# A nanobody against polyhydroxyalkanoic acid synthase

The target is polyhydroxyalkanoic acid synthase from Alphaproteobacteria, possibly a single domain of it: MAETIKVDIPHKLGRPGARQRIDEGFAKLRQDMLGGMVKFEDTWTGDHLDFRARVMGQTVTGRLDILEEHVHVEVDLPMFLASIAEKLKGRLRKEGQVLLEKK

The starting nanobody, numbered sequentially along the chain like the target: EVQLQASGGGLVQAGGSLRLSCAASRSLSDLLIMGWYRQAPGKQRELVASILTTGRTYYPDSVKGRFAISRDNAENTVYLQMNSLKPEDTAVYYCNTIGFGLRSFWGQGTQVTVSS

Backbone model:
């Protein structure tokens, strides 16, 4: 593992609401990556999610914890992807903010 | 939404070269990673090259040293230069990208046939 990016995303959905939005987001991500070239696995333990993806020859792992007022996300990047870590961190923050917006 | 148009396939004799092109409908700087895959009849699609938005490249051993992926930001195009082609390189070649929304997009395939 070359680098782990960490992002905190605020929300006002309550834990169950945030959980539902994240489930929907990962379900959509799974569907959008169909075609056999990206394998995506996710496993919940309470309000903790572990995930794993294989993308263009690279394995990416991560975890997510749902808290009352924010969601904490960590993504482990292999060496190949380390050079884009800041771009990925920024995008993850932006996509997470959209996903967890109230409504 | 990203549309990819792959081209440049054809028939070539063993030892020859071809260059594949993959034109993207948006700036390459908006795409995290682009790659080329190939699929021969009866086989699973396999990665043959990938390139990050930063220019870093990856190749599996089966093509390393023979294939080179590159990008041209001005043309929004990624290239796969294939040298020293072998009959076992015969396949349909596809380009693929993952954008910043973490969605995967595929181009149409282009046939490469290498005769002995």
């Amino acid at each position: 593992m070359a680098e782990t990016i960490k992002v905190d995303i605020p929300h006002k959905l309550g834990r169950p609401g945030a959980r539902q939005r994240i489930d929907e987001g990962f379900a959509k991500l799974r569907q959008d990556m169909l075609g056999g070239m990206v394998k995506f696995e996710d496993t919940w333990t309470g309000d903790h999610l572990d995930f794993r993806a294989r993308v263009m020859g690279q394995t990416v792992t991560g975890r997510l914890d749902i808290l009352e007022e924010h969601v904490h996300v960590e993504v482990d990047l292999p060496m190949f992807l380390a050079s884009i870590a800041e771009k990925l961190k920024g995008r993850l923050r932006k996509e997470g903010q959209v996903l967890l917006e109230k409504k | 939404e990203v549309q990819l148009q792959a081209s440049g396939g054809g028939l070539v004799q063993a030892g020859g070269s071809l260059r594949l092109s993959c034109a993207a409908s948006r700036s390459l700087s908006d795409l995290l990673i682009m790659g080329w895959y190939r699929q021969a009849p009866g086989k699973q699609r396999e990665l043959v090259a990938s390139i990050l938005t930063t220019g870093r490249t990856y190749y599996p051993d089966s093509v390393k040293g023979r294939f080179a992926i590159s990008r041209d930001n001005a043309e929004n195009t990624v290239y796969l230069q294939m040298n020293s082609l072998k009959p076992e390189d015969t396949a349909v070649y596809y380009c693929n990208t993952i954008g910043f929304g973490l969605r995967s997009f595929w181009g149409q395939g282009t046939q490469v046939t290498v005769s002995s």

Every structure and binding effect described here is inferred by computation rather than observed in an experiment.

## Around the target's M56

The first design, N96D+I98V, edits two CDR3 residues. Binder N96 rests against target M56, while I98 only grazes target V38, V55 and M56. When the pair is modeled, the complex is destabilized, so the starting sequence remains the parent. No reliable binding arrangement emerges. A charged aspartate may be unwelcome beside methionine, but its effect cannot be separated from the valine's.

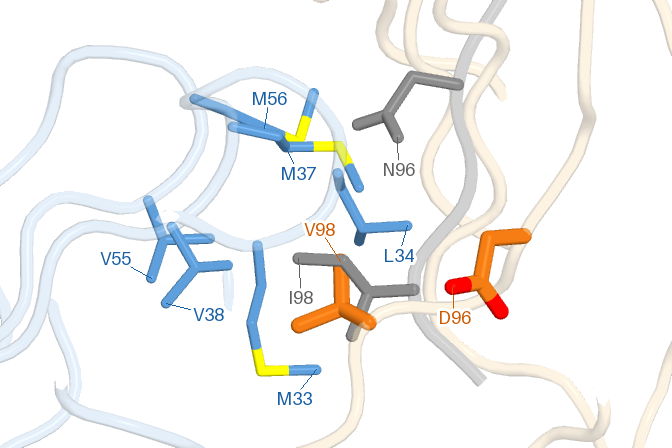
N96D+I98V near target M37, V38, V55 and M56, with old side chains in gray, new ones in orange and target residues in blue. These views use one predicted model apiece and draw its polar contacts as dashes; a bond that most other predictions lack is treated as absent in the text.

S50W+T53W puts two tryptophans into CDR2, where S50 lies against target M56 and T53 brushes target I84 and K87. The variant behaves as a severely compromised binder in the prediction. It has no dependable pose, perhaps because one or both large rings cannot fit where small side chains sat.

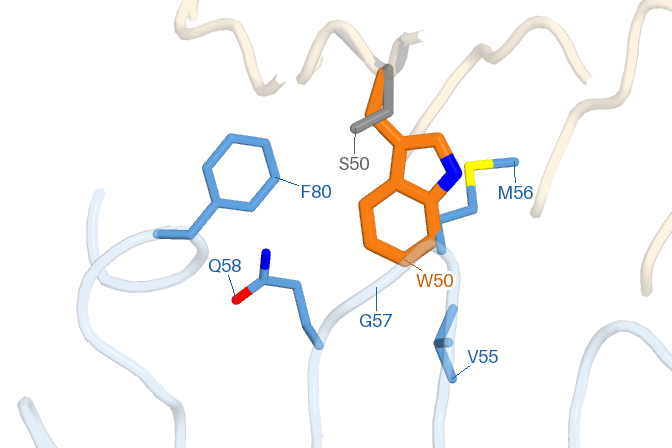
S50W, laid onto the parent's pose, with target V55, M56, G57, Q58 and F80.

I33H changes a CDR1 residue that touches both M56 and F80 of the target. This variant is predicted to lose much of its affinity. Its placement becomes uncertain, and a polar imidazole is plausibly a poor substitute for isoleucine between two hydrophobic side chains.

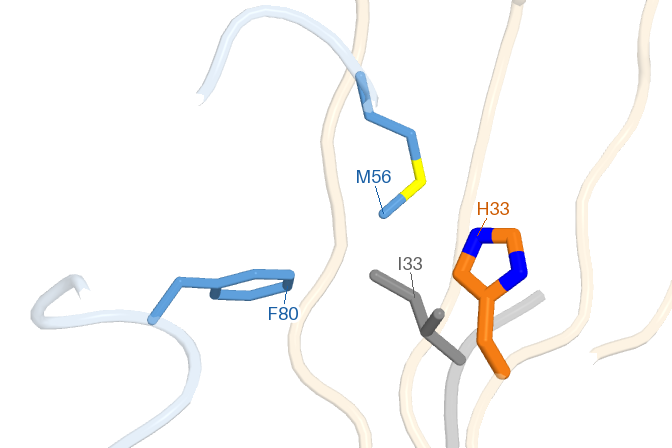
I33H with target M56 and F80.

I33Y tries a larger ring at the same contact with target M56 and F80. With this edit, predicted affinity falls steeply. Again no convincing pose appears. Together, histidine and tyrosine suggest that the site has trouble accommodating a flat ring bearing a polar group.

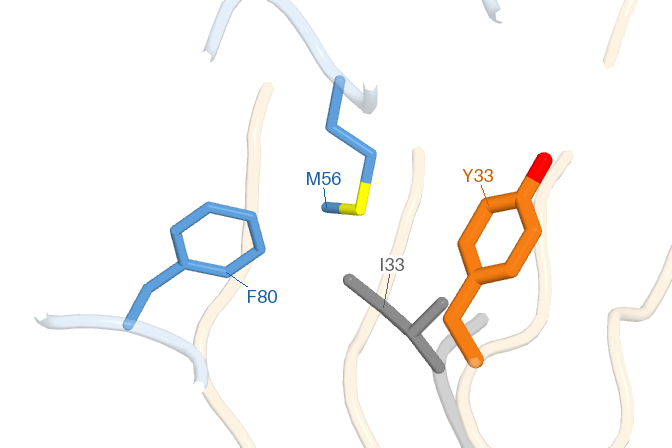
I33Y with target M56 and F80.

I98V now comes alone, trimming one carbon from the side chain that skims target V38, V55 and M56. Relative to the parent, it makes a poorer predicted binder, with no well-defined pose. Valine therefore costs something without N96D, although such faint original contacts do not explain why.

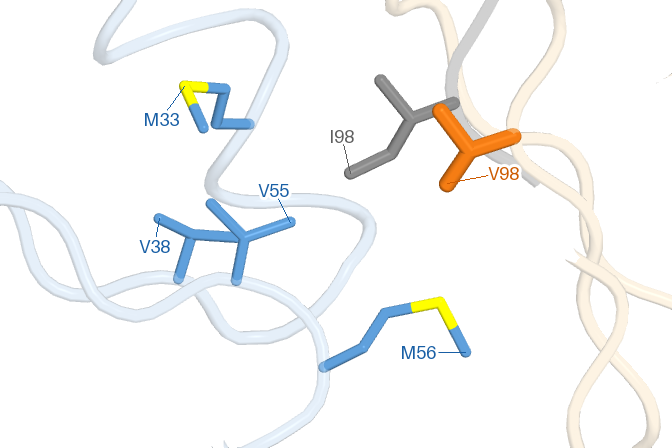
I98V with target M33, V38, V55 and M56.

## The target's F80–L88 face and its surroundings

L52F enlarges a CDR2 residue nestled against target F80, L81 and I84. When it is modeled, the complex is essentially unaffected, and the edit is not kept. F52 retains F80 and L81 but trades I84 for target Q58. Binder S50 gains a hydrogen bond to the target's M56 backbone, while binder T54 and R56 lose theirs to target S83 and the M79 backbone. Gains and losses seem to cancel.

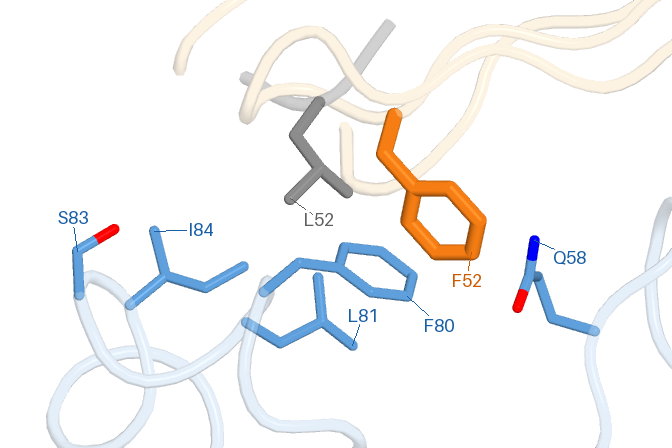
L52F with target Q58, F80, L81, S83 and I84.

L32T+L102T replaces two leucines: L32 in CDR1 leans on target L88, and L102 in CDR3 just reaches target L29. The variant behaves as a badly compromised binder in the model and finds no trustworthy pose. Threonine is shorter and more polar, so lost hydrophobic contact at either site is a likely cause.

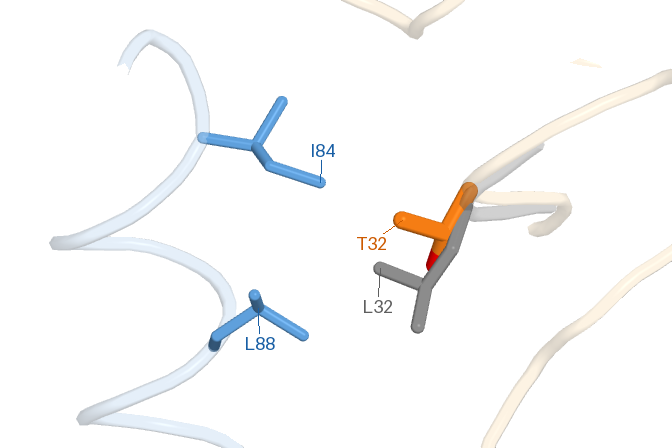
L32T, laid onto the parent's pose, with target I84 and L88.

L32F+L102D revisits those same leucines, beside target L88 and L29 respectively. This variant is expected to lose affinity sharply. Its pose is also unresolved. The ring may crowd position 32, or the charge may suit the greasy surroundings of position 102 poorly; the pair cannot tell us which.

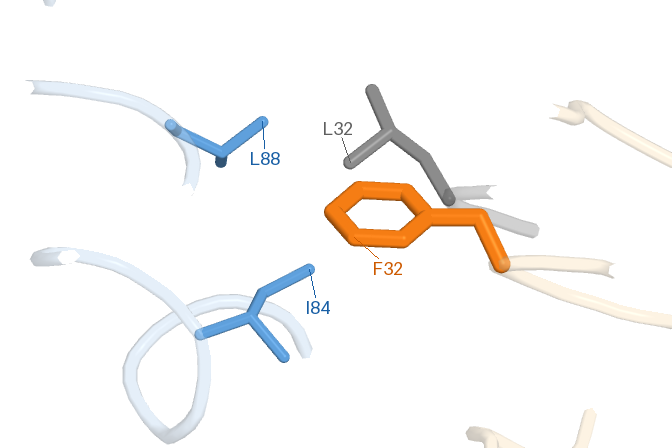
L32F with target I84 and L88.

I33L+R56N alters the contact of binder I33 with target M56 and F80, along with binder R56, which lies on F80 and hydrogen-bonds to the target's M79 backbone. Through these edits, predicted affinity falls. The binder shifts: L33 touches target M37 and M56, and N56 hardly reaches the target. Either leucine's different branching or the loss of arginine's reach could be responsible. The starting sequence is still the parent.

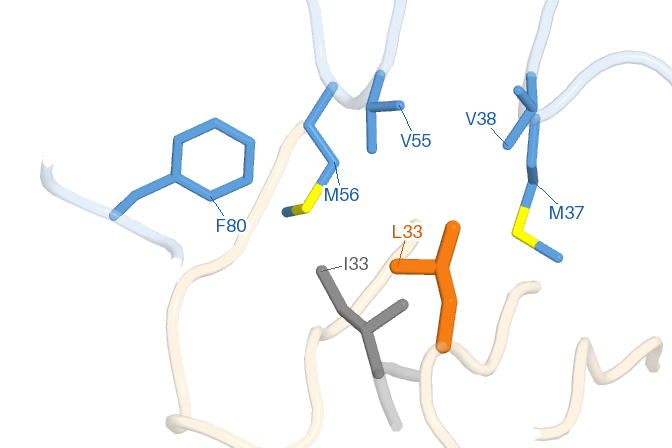
I33L with target M37, V38, V55, M56 and F80.

## CDR2 and the target's S83

In T54N+Y58K, the outgoing T54 hydrogen-bonds to target S83 and touches I84, while binder Y58 lies on target F80. Relative to the parent, the pair makes a better predicted binder and becomes the new parent. N54 bonds to both the side chain and backbone of S83 while keeping I84. K58 still contacts F80, and binder T53 gains a hydrogen bond to target K87, though some packing elsewhere is lost. The amide's extra bond is an attractive explanation, but neither edit is tested alone.

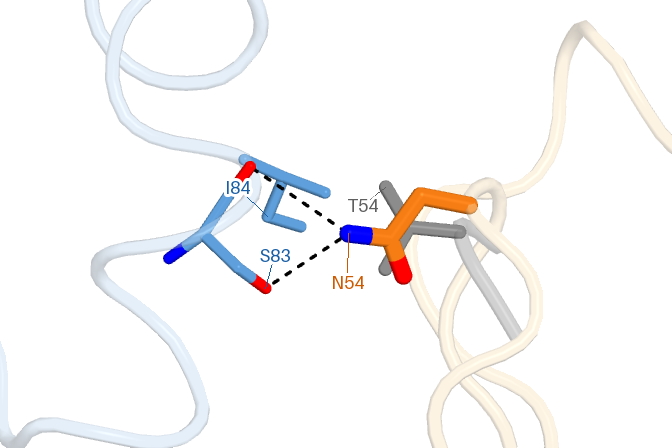
T54N with target S83 and I84.

T57N changes a residue at the fringe, in only glancing contact with target F80. When it is modeled, the complex is stabilized, and the edit is carried forward. N57 remains just as peripheral, and hydrogen bonds to target K87 from binder T53 and the S29 backbone disappear. The contacts do not account for this gain.

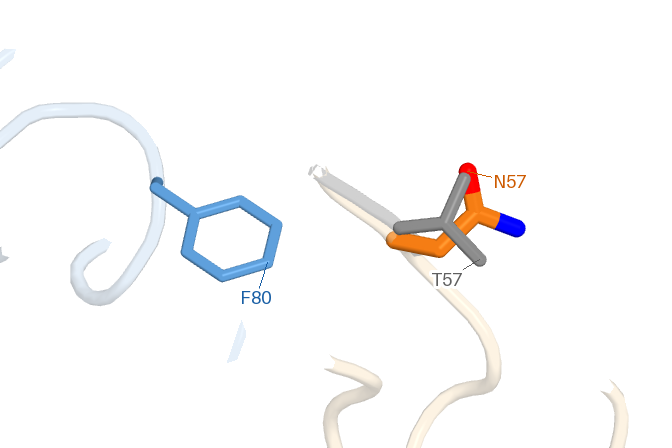
T57N with target F80.

R56Y+S104K edits binder R56, now resting on target S83, and CDR3's S104, which grazes target D32. The variant behaves as a far weaker binder in the prediction. Y56 meets target M56 and F80 and hydrogen-bonds to Q58, while K104 touches target M33. However, the pose shifts, and binder D30 and L32 lose their hold on target R91. The new contacts apparently cannot repay what the displacement costs.

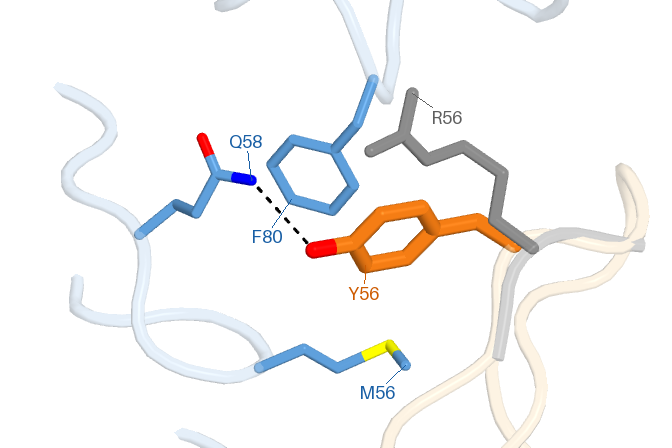
R56Y, with the parent laid onto the new pose, beside target M56, Q58 and F80.

T53W returns by itself, at a threonine that now sits against target K87. The variant is predicted to suffer a large loss of affinity, and no credible pose is found. This tryptophan is thus damaging without S50W, probably because there is little room beside the target helix.

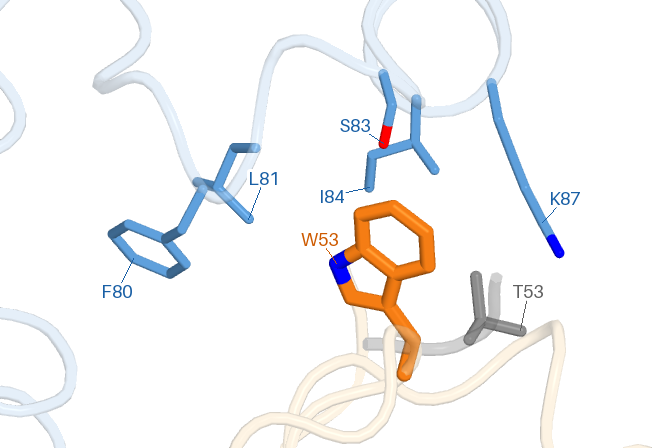
T53W with target F80, L81, S83, I84 and K87.

## CDR3 and neighboring contacts

T97D+R103I changes T97, which barely reaches target M56, and R103, which lies against target D32. With these edits, computed affinity falls. Neither new residue keeps a steady target contact. Binder N96 also loses target M56, and the G101 backbone loses its hydrogen bond to target E95. Removing a positive charge beside D32 while adding a negative one to the loop may loosen CDR3.

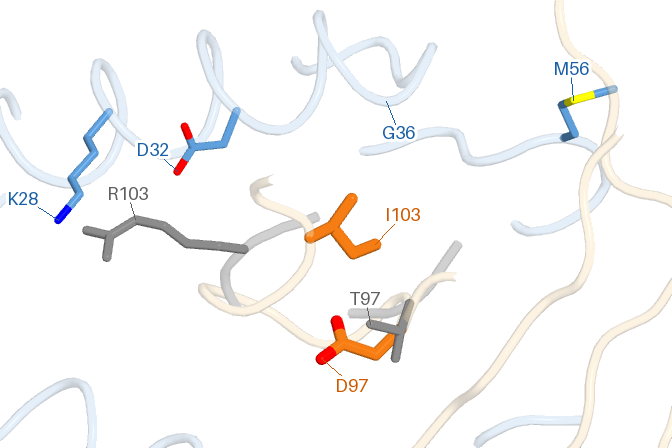
T97D+R103I with target K28, D32, G36 and M56.

K58Y+L102F restores tyrosine where binder K58 touches target F80, and enlarges L102, which lightly brushes target L29 and M33. Relative to the parent, the pair makes a poorer predicted binder. Y58 still meets F80, and F102 reaches target R91, L92 and E95. These contacts offer no clear reason for the decline, though giving up the lysine may contribute.

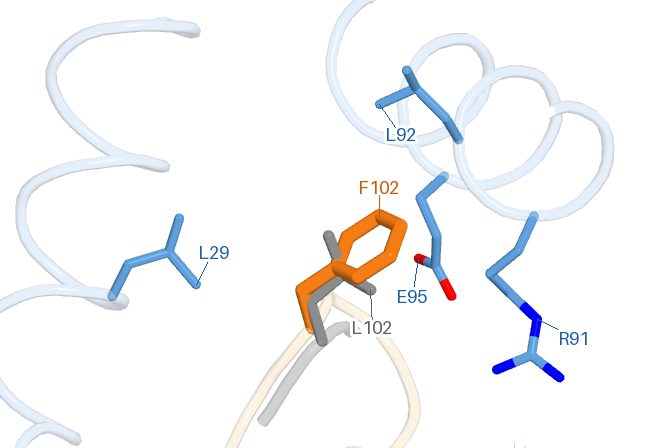
L102F with target L29, R91, L92 and E95.

I98P+L102F combines that phenylalanine with a proline in place of I98, which now rests on target V55; the parent's L102 still only skims target L29 and M33. When the pair is modeled, the complex is stabilized, and this design becomes the parent. P98 contacts both V55 and M56, while F102 lies against target L92, E95 and G96. Proline may set the loop in a shape that seats the ring well. Since valine hurt at 98 and F102 appeared in a losing pair, neither a smaller residue at 98 nor the ring is a sufficient explanation.

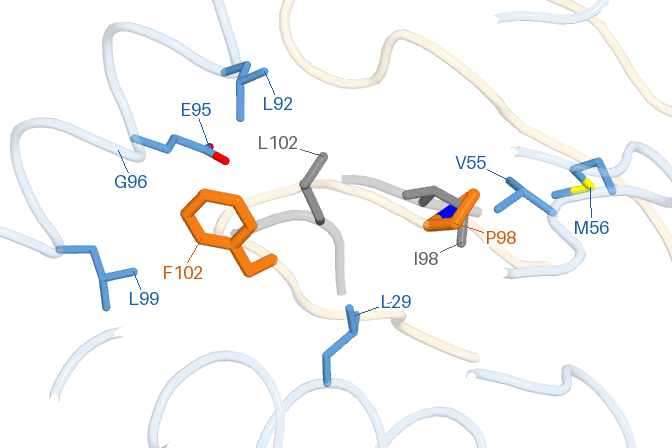
I98P+L102F with target L29, V55, M56, L92, E95, G96 and L99.

K58R+F100Y makes two conservative swaps, at binder K58 on target F80 and binder F100 on target R91. The variant behaves as a binder equivalent to the parent in the model and is not kept. R58 retains F80 and adds target Q58, while Y100 stays on R91. Preserving the charge and the ring seems to preserve their roles.

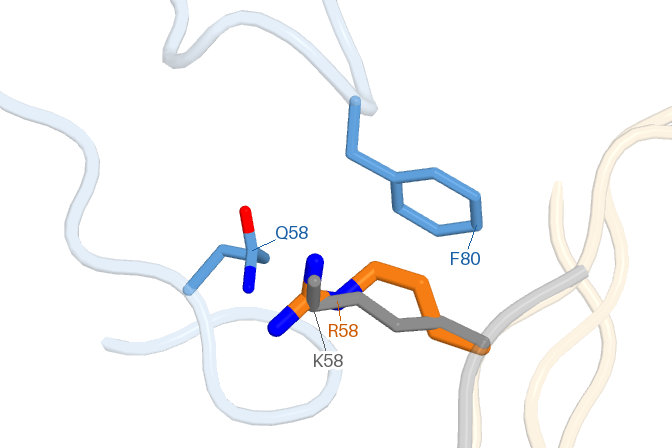
K58R with target Q58 and F80.

M34R changes a CDR1 methionine that scarcely touches target M56. The variant is predicted to lose affinity heavily and has no reliable pose. This position usually points into a nanobody's core, so a buried charge could disturb the fold that supports the loops.

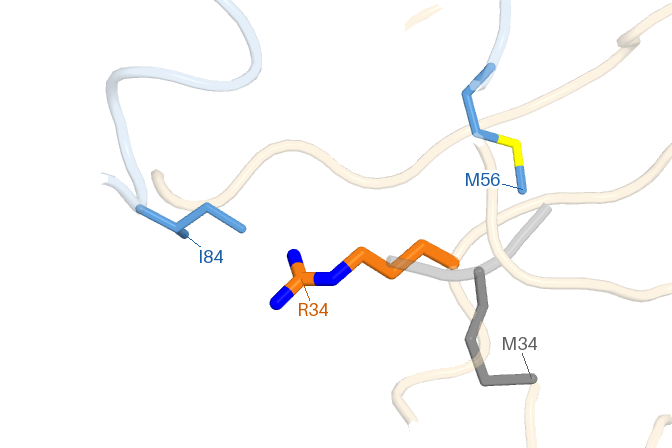
M34R, laid onto the parent's pose, with target M56 and I84.

## What the target wants from a binder

The best design carries T54N+T57N+Y58K+I98P+L102F. It is predicted to bind far better than the starting nanobody, with a confidently modeled interface.

Its sequence is: EVQLQASGGGLVQAGGSLRLSCAASRSLSDLLIMGWYRQAPGKQRELVASILTNGRNKYPDSVKGRFAISRDNAENTVYLQMNSLKPEDTAVYYCNTPGFGFRSFWGQGTQVTVSS

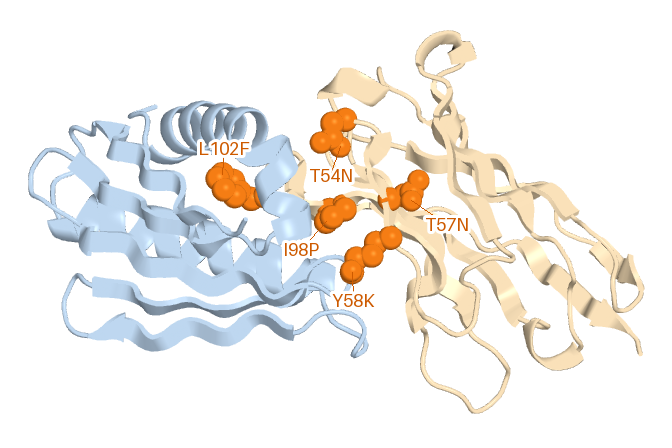
The final complex, with the target in pale blue, the binder in pale orange and side chains that differ from the start as orange spheres.

The predictions favor close, largely hydrophobic packing around target M56, supplied by binder I33, Y37, L47, S50, N96 and P98, with framework R45 and W106 covering target M37. Isoleucine is the best residue tried at 33. On the target's F80–L88 face, they favor keeping leucine at binder position 32, a hydrophobic residue at 52 and a small one at 53. An amide at 54 can bond twice to target S83, and a long, positively charged side chain suits 58. R56 is worth retaining, and N57 helps for reasons the contacts leave unclear.

In CDR3, the favored combination is P98 with F102, whose ring meets the target helix at L92, E95 and G96. An aromatic residue at 100 rests on target R91, and R103 forms a salt bridge with target D32. Backbone hydrogen bonds from binder D30, G101 and S104 to target R91, E95 and D32, respectively, complete the interface.

The predictions argue against histidine or tyrosine at 33, arginine at 34, tryptophan at 53 and valine at 98. Aspartate at 96, 97 or 102, tryptophan at 50, lysine at 104, and replacements of L32, R56 or R103 also deserve caution, although each was tried only alongside another edit.